Scientist: What surface does our minibinder cover on its target, an S-type pyocin domain-containing protein from Pseudomonas?

The target sequence: MDWGTATVTQQGLEAVKLHISRLNQSDANDVMVKRLENILSGNIDITDTDRRYYTHEMRELERFRSLGLADDFSPEPGSPVWNNAHTATLEDFKVRDHESLLYTPEALAKADLQDERDYQKFLKEMSQ

The starting binder: GESDEPLDYETFKKLMKYNRRDRGMFAYVARQHGFDTLLELLRAPPDQNEAVLRDLEAEAERHR

Folding the sequences together gives this model.
Amino acid sequence: MDWGTATVTQQGLEAVKLHISRLNQSDANDVMVKRLENILSGNIDITDTDRRYYTHEMRELERFRSLGLADDFSPEPGSPVWNNAHTATLEDFKVRDHESLLYTPEALAKADLQDERDYQKFLKEMSQ
Amino acid sequence: GESDEPLDYETFKKLMKYNRRDRGMFAYVARQHGFDTLLELLRAPPDQNEAVLRDLEAEAERHR
Repeated sequence: MDWGTATVTQQGLEAVKLHISRLNQSDANDVMVKRLENILSGNIDITDTDRRYYTHEMRELERFRSLGLADDFSPEPGSPVWNNAHTATLEDFKVRDHESLLYTPEALAKADLQDERDYQKFLKEMSQ
Repeated sequence: GESDEPLDYETFKKLMKYNRRDRGMFAYVARQHGFDTLLELLRAPPDQNEAVLRDLEAEAERHR
């Protein structure tokens, strides 16, 4: 899927939400999903960051489907199915490791706040 | 004791990023190091966490 020409559709937004539901919760993903909703309704204009995010998540879902996985399937961590999907995701992971390509500054700020909050919880639990 | 110090923030953040973005690879690599859960890993001595992180980064690079 070519991100440069991506157009957000209702069906595509539902596909992104489906795939995100399989991941651990992420405040950054919540921000990006809300942006896609606003883009679909015409409230904001799509940016290249939104296009890259949208197509990335659609590509991941398409890879799961090509493996024969049901749309509501969430395999156990470390299973051979996850390893096959992971191999394809690793190529995309290098793109995602450049966070500014896939996430807006607001989404990255929320990720930083989430990381700080989670770390404080970890430190508190370690002291108990 | 030096072994009692908690994992530093930067290493914690990188591990959490992998755990959120690629749960399957994270679990696979963590199991190779003997960890069945995220909490077990995070409570382990920091040098073990850093070894897991190095393997996650190497696994990510292996699949170009």

Colleague: It covers helices bearing acidic, aromatic and aliphatic side chains, plus nearby loops. All structures and binding outcomes here are computed, not measured.

Scientist: The start is our first reference. Its loop residue Leu7 rests against target Phe122 and makes a backbone hydrogen bond to target Tyr119. Which way would binding move with Leu7Ile?

Colleague: Probably nowhere; the prediction stays flat. Isoleucine keeps both contacts, so this similarly sized hydrophobe seems to serve equally well. A tie leaves the reference unchanged.

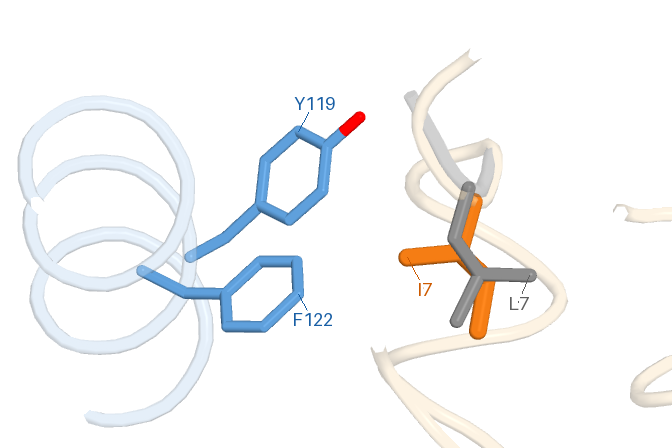
Leu7Ile beside target Tyr119 and Phe122, with the old side chain gray, the new one orange and target residues blue. The close-ups each come from a single predicted structure, whose polar contacts are dashed; the discussion ignores those that don't recur across predictions.

Scientist: Binder loop residue Asp8 grazes target Tyr119, and Asn19 in helix 1 grazes target Asn24. Sort Asp8Leu with Asn19Phe: stronger, weaker or no change?

Colleague: Predicted far weaker. The mutant has no reliable pose, so contacts cannot explain the loss, and neither edit can be singled out.

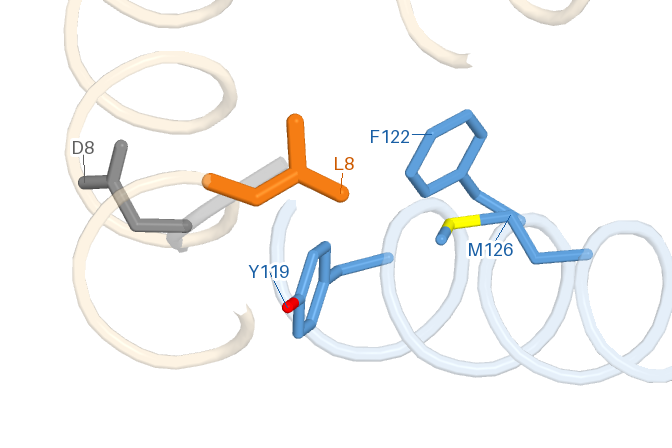
Asp8Leu with target Tyr119, Phe122 and Met126.

Scientist: In binder helix 1, Arg20 touches target Ser26 and salt-bridges to target Asp115. Gly24, in helix 2, skims target Gly78 and Trp82. True or false: Arg20Lys with Gly24Phe would outperform the reference.

Colleague: False, it is predicted to underperform badly, with no dependable pose. Lysine's shorter reach or phenylalanine's bulk could be responsible.

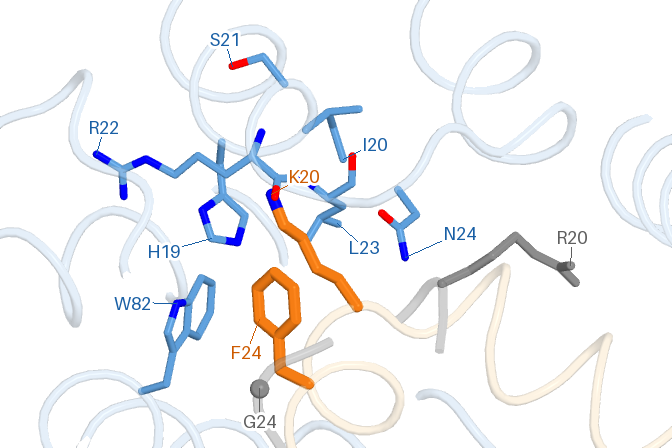
Gly24Phe and Arg20Lys laid onto the reference pose, near target Arg22, Leu23, Asn24 and Trp82.

Scientist: Binder Phe12, in helix 1, nestles against target Asp118, Tyr119 and Phe122. Binder loop residue Asp22 touches and hydrogen-bonds to target His86. Where would Phe12Leu with Asp22Gln take binding?

Colleague: Steeply downward, the prediction says, and the pose is uncertain. Losing a ring beside two target aromatics may matter, but the edits' effects cannot be separated.

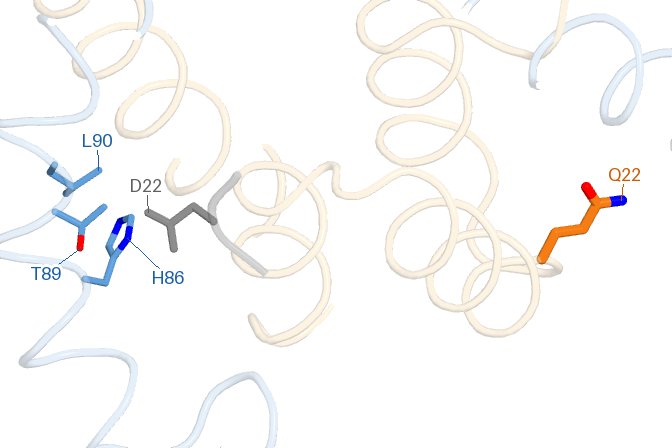
Asp22Gln laid onto the reference pose, with target His86, Thr89 and Leu90.

Scientist: The binder's terminal Arg64 has no consistent target contact. Does Arg64Ser go under stronger, weaker or unchanged?

Colleague: Unchanged, as modelled. The binder shifts, and its Ala27 meets target Trp82, while its Asp22 leaves target His86 and its Arg31 loses a hydrogen bond to target Pro77's backbone. These changes may offset one another.

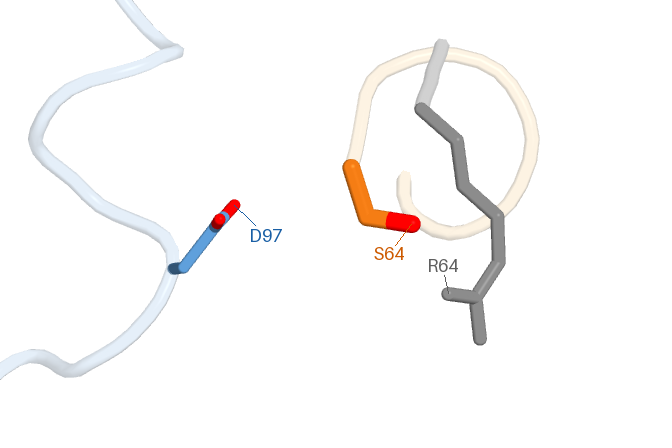
Arg64Ser near target Asp97, with the old binder laid onto the new pose.

Scientist: True or false: Arg20Met, replacing the binder's partner for target Ser26 and Asp115, would beat the reference.

Colleague: False, it is expected to bind more weakly, and no pose is trustworthy. Methionine is long but neutral, which suggests that the salt bridge matters.

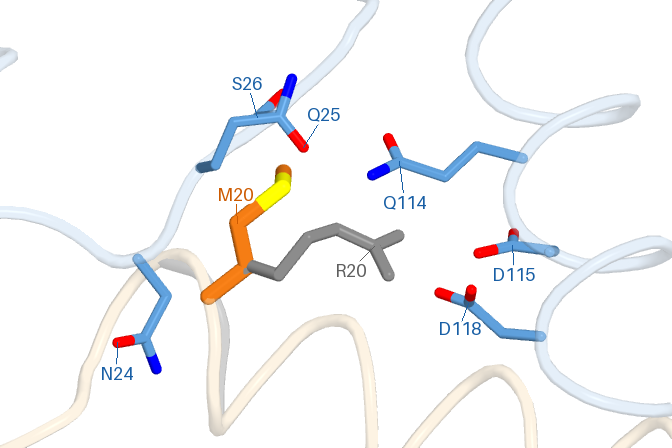
Arg20Met laid onto the reference pose, with target Ser26, Gln114, Asp115 and Asp118.

Scientist: Suppose the reference acquires Phe12Ile, against target Asp118, Tyr119 and Phe122, plus Arg64Gln at its unengaged end. Which way does binding go?

Colleague: Far downward in the prediction, with no clear placement. Since position 64 tolerates serine, I suspect the lost ring, though neither edit appears alone.

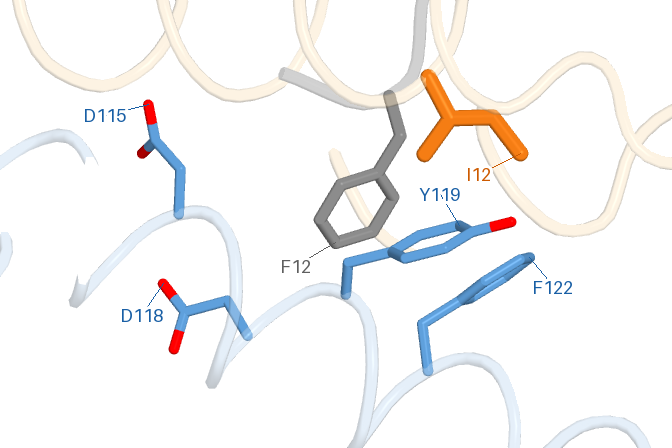
Phe12Ile with target Asp115, Asp118, Tyr119 and Phe122.

Scientist: Binder Arg21, in helix 1, lies against target Glu99 and forms a salt bridge with it. Which bin takes Arg21Lys?

Colleague: No predicted change. In a shifted pose, lysine still touches Glu99 but pairs with target Asp97, and hydrogen bonds to target His86 and Pro77 disappear. This acidic patch apparently accepts either positive residue.

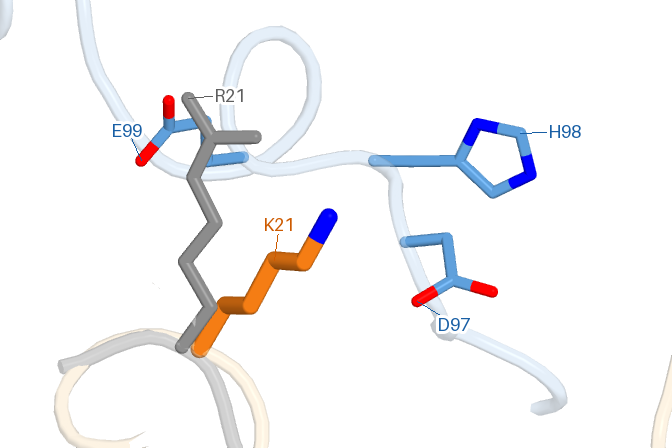
Arg21Lys with target Asp97, His98 and Glu99, the old binder laid onto the new pose.

Scientist: Binder Tyr9, in helix 1, contacts target Asp115, Glu116 and Tyr119, its backbone hydrogen-bonding to that tyrosine, which binder Phe12 also touches. True or false: Tyr9Phe with Phe12Met would outperform the reference.

Colleague: False, predicted binding is much weaker, without a credible pose. Every mutant lacking Phe12 fares badly, hinting that its ring matters, but Tyr9's missing hydroxyl could contribute here.

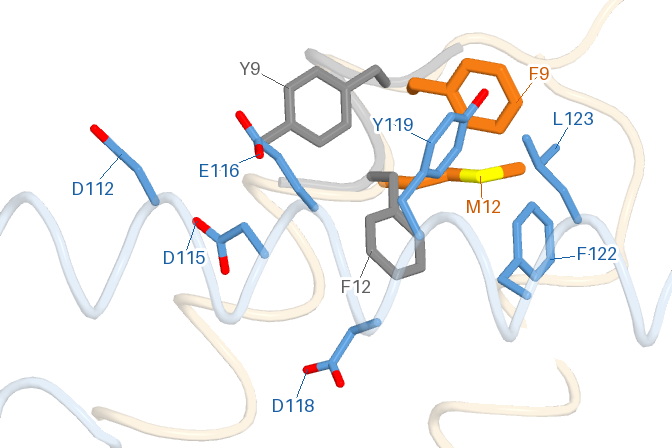
Tyr9Phe and Phe12Met laid onto the reference pose, with target Asp115, Glu116, Tyr119 and Phe122.

Scientist: Binder Asp8 and Asn19 only brush target Tyr119 and Asn24, respectively. Where would binding move with Asp8Pro and Asn19Trp?

Colleague: Upward, by prediction, so this mutant becomes the reference. Trp19 leans on target Asn24 and makes a backbone hydrogen bond to it, while binder Arg20 gains contact with target Gln114 and a salt bridge to target Asp118. Pro8 hardly meets the target but may stiffen its loop. Neither edit earns sole credit, and the leucine and phenylalanine pair suggests that a ring at 19 is no guarantee.

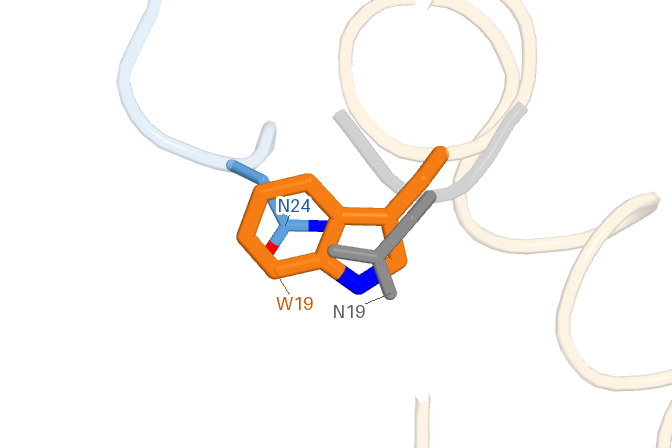
Asn19Trp beside target Asn24.

Scientist: Binder Arg20 now touches target Ser26 and Gln114 and pairs with both aspartates. Is Arg20Gln stronger, weaker or unchanged?

Colleague: Far weaker, as computed. Glutamine holds no lasting contact, and the pose shifts. The binder also loses Lys13's packing against target Asp115, Arg21's against target Glu99, and Trp19's hydrogen bond. Arginine's charge probably anchors this helix.

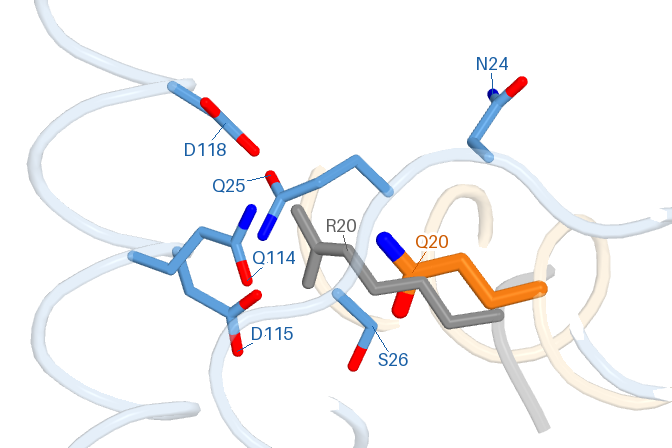
Arg20Gln with target Ser26, Gln114, Asp115 and Asp118.

Scientist: Binder Lys13, in helix 1, touches target Asp115 and salt-bridges to target Asp112. True or false: Lys13Arg would beat the reference.

Colleague: False, they are predicted to tie. Arginine keeps the Asp115 contact without the bridge, so that pairing may contribute little.

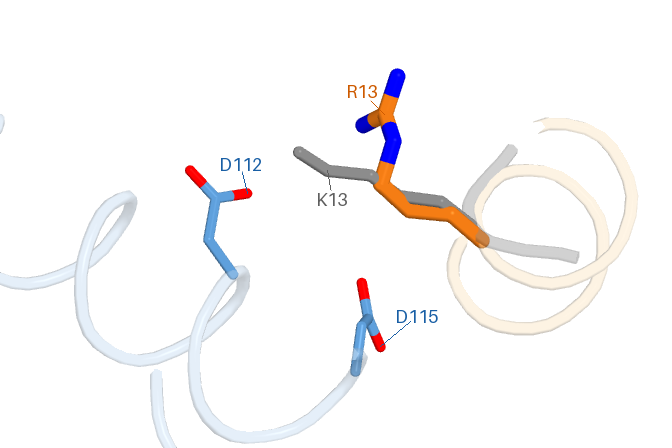
Lys13Arg with target Asp112 and Asp115.

Scientist: Binder Arg23, in helix 2, hydrogen-bonds to target Arg22's backbone and rests on target Trp82. Which direction for Arg23Pro?

Colleague: Predicted binding rises, making this the reference. Proline sits against target Leu23 and Trp82, although the hydrogen bond goes and binder Arg21 loses its hold on target Glu99. A compact nonpolar ring plausibly suits this hydrophobic patch, and proline often fits at a helix's start.

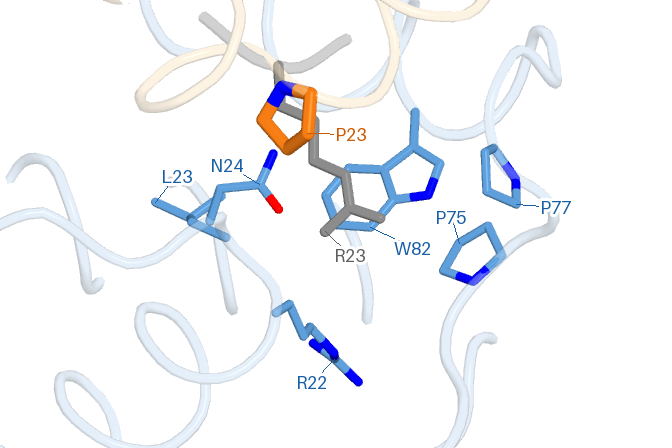
Arg23Pro with target Arg22, Leu23, Pro77 and Trp82.

Scientist: In this reference, binder Arg64 pairs with target Asp97 but sits near the like charge of target Arg96. How would you sort Arg64Trp?

Colleague: Under no expected change. Tryptophan lies against target Lys94 instead. Removing both an attraction and a repulsion may roughly cancel.

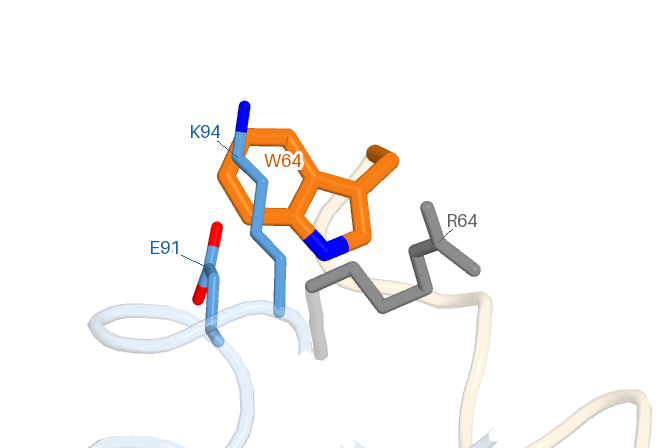
Arg64Trp with target Glu91 and Lys94, the old binder laid onto the new pose.

Scientist: Binder Leu7 still contacts target Tyr119 and Phe122. True or false: Leu7Phe would outperform the reference.

Colleague: False, it is modelled as weaker. Both contacts survive, but binder Arg43 parts from target Met126. The larger ring may disturb nearby packing in a way isoleucine does not.

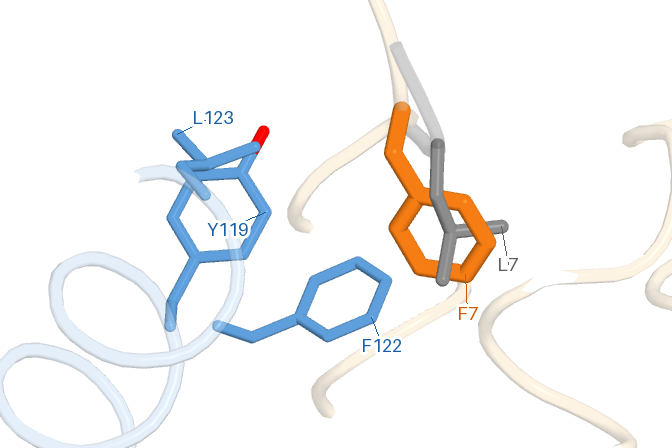
Leu7Phe with target Tyr119, Phe122 and Leu123.

Scientist: Binder Gln48, in helix 4, has no regular target partner. Where would Gln48Glu send binding?

Colleague: Probably nowhere; the prediction is level. Glutamate finds no partner either, so its charge presumably matters little there.

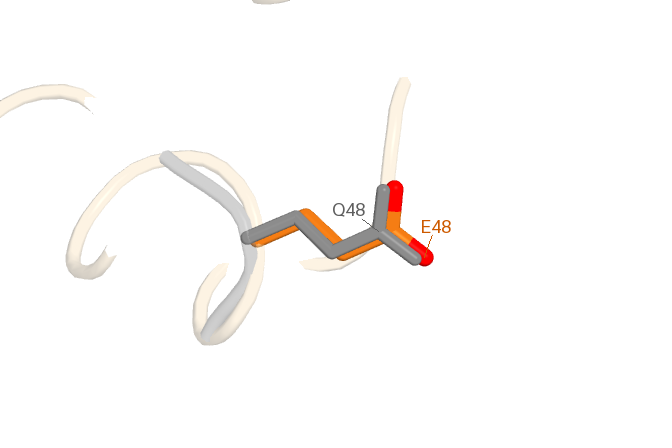
Gln48Glu, with no target residue close enough to draw.

Scientist: Binder Asp22 rests against target His86. Is Asp22Ser stronger, weaker or no different?

Colleague: No different, by prediction. Serine only skims target Glu91, Asp92 and Phe93, suggesting that the His86 contact is dispensable.

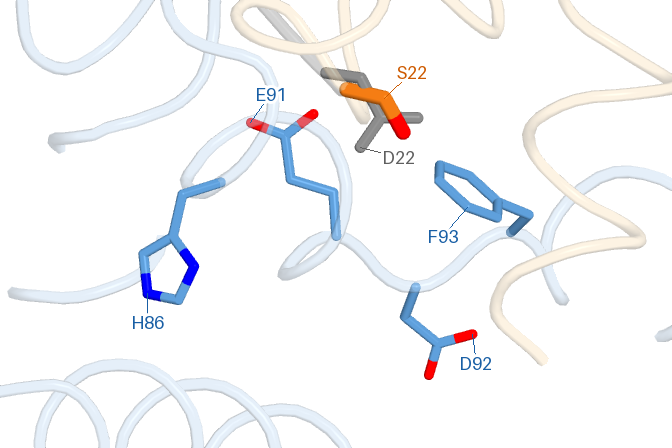
Asp22Ser with target His86, Glu91, Asp92 and Phe93.

Scientist: Which design ranks best overall?

Colleague: The one carrying Asp8Pro, Asn19Trp and Arg23Pro. It is predicted to bind far better than the start, with a confidently modelled interface.

Its sequence: GESDEPLPYETFKKLMKYWRRDPGMFAYVARQHGFDTLLELLRAPPDQNEAVLRDLEAEAERHR

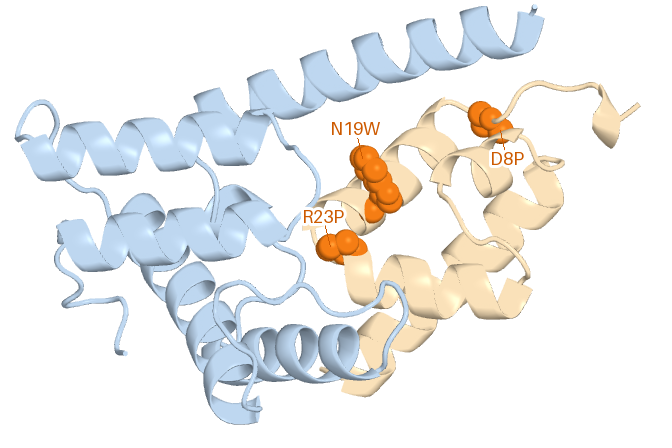
The whole final complex, target pale blue and binder pale orange, with side chains that differ from the start as orange spheres.

Scientist: So what does this target want from a binder?

Colleague: The predictions favor arginine at binder position 20, bridging target Asp115 and Asp118, with binder Lys13 and Lys17 meeting target Asp112 and Glu99. Around target Tyr119 and Phe122, they favor the binder's aromatic Tyr9 and Phe12, on evidence from paired edits, and leucine or isoleucine at 7. They also favor binder Pro8 together with Trp19, which covers target Asn24, and binder Pro23 against target Leu23 and Trp82.

Binder positions 13, 21, 22, 48 and 64 tolerate the single edits tried, without predicted gain. The predictions argue against neutralizing Arg20, removing Phe12's ring, putting phenylalanine at 7, or combining Asp8Leu with Asn19Phe or Arg20Lys with Gly24Phe.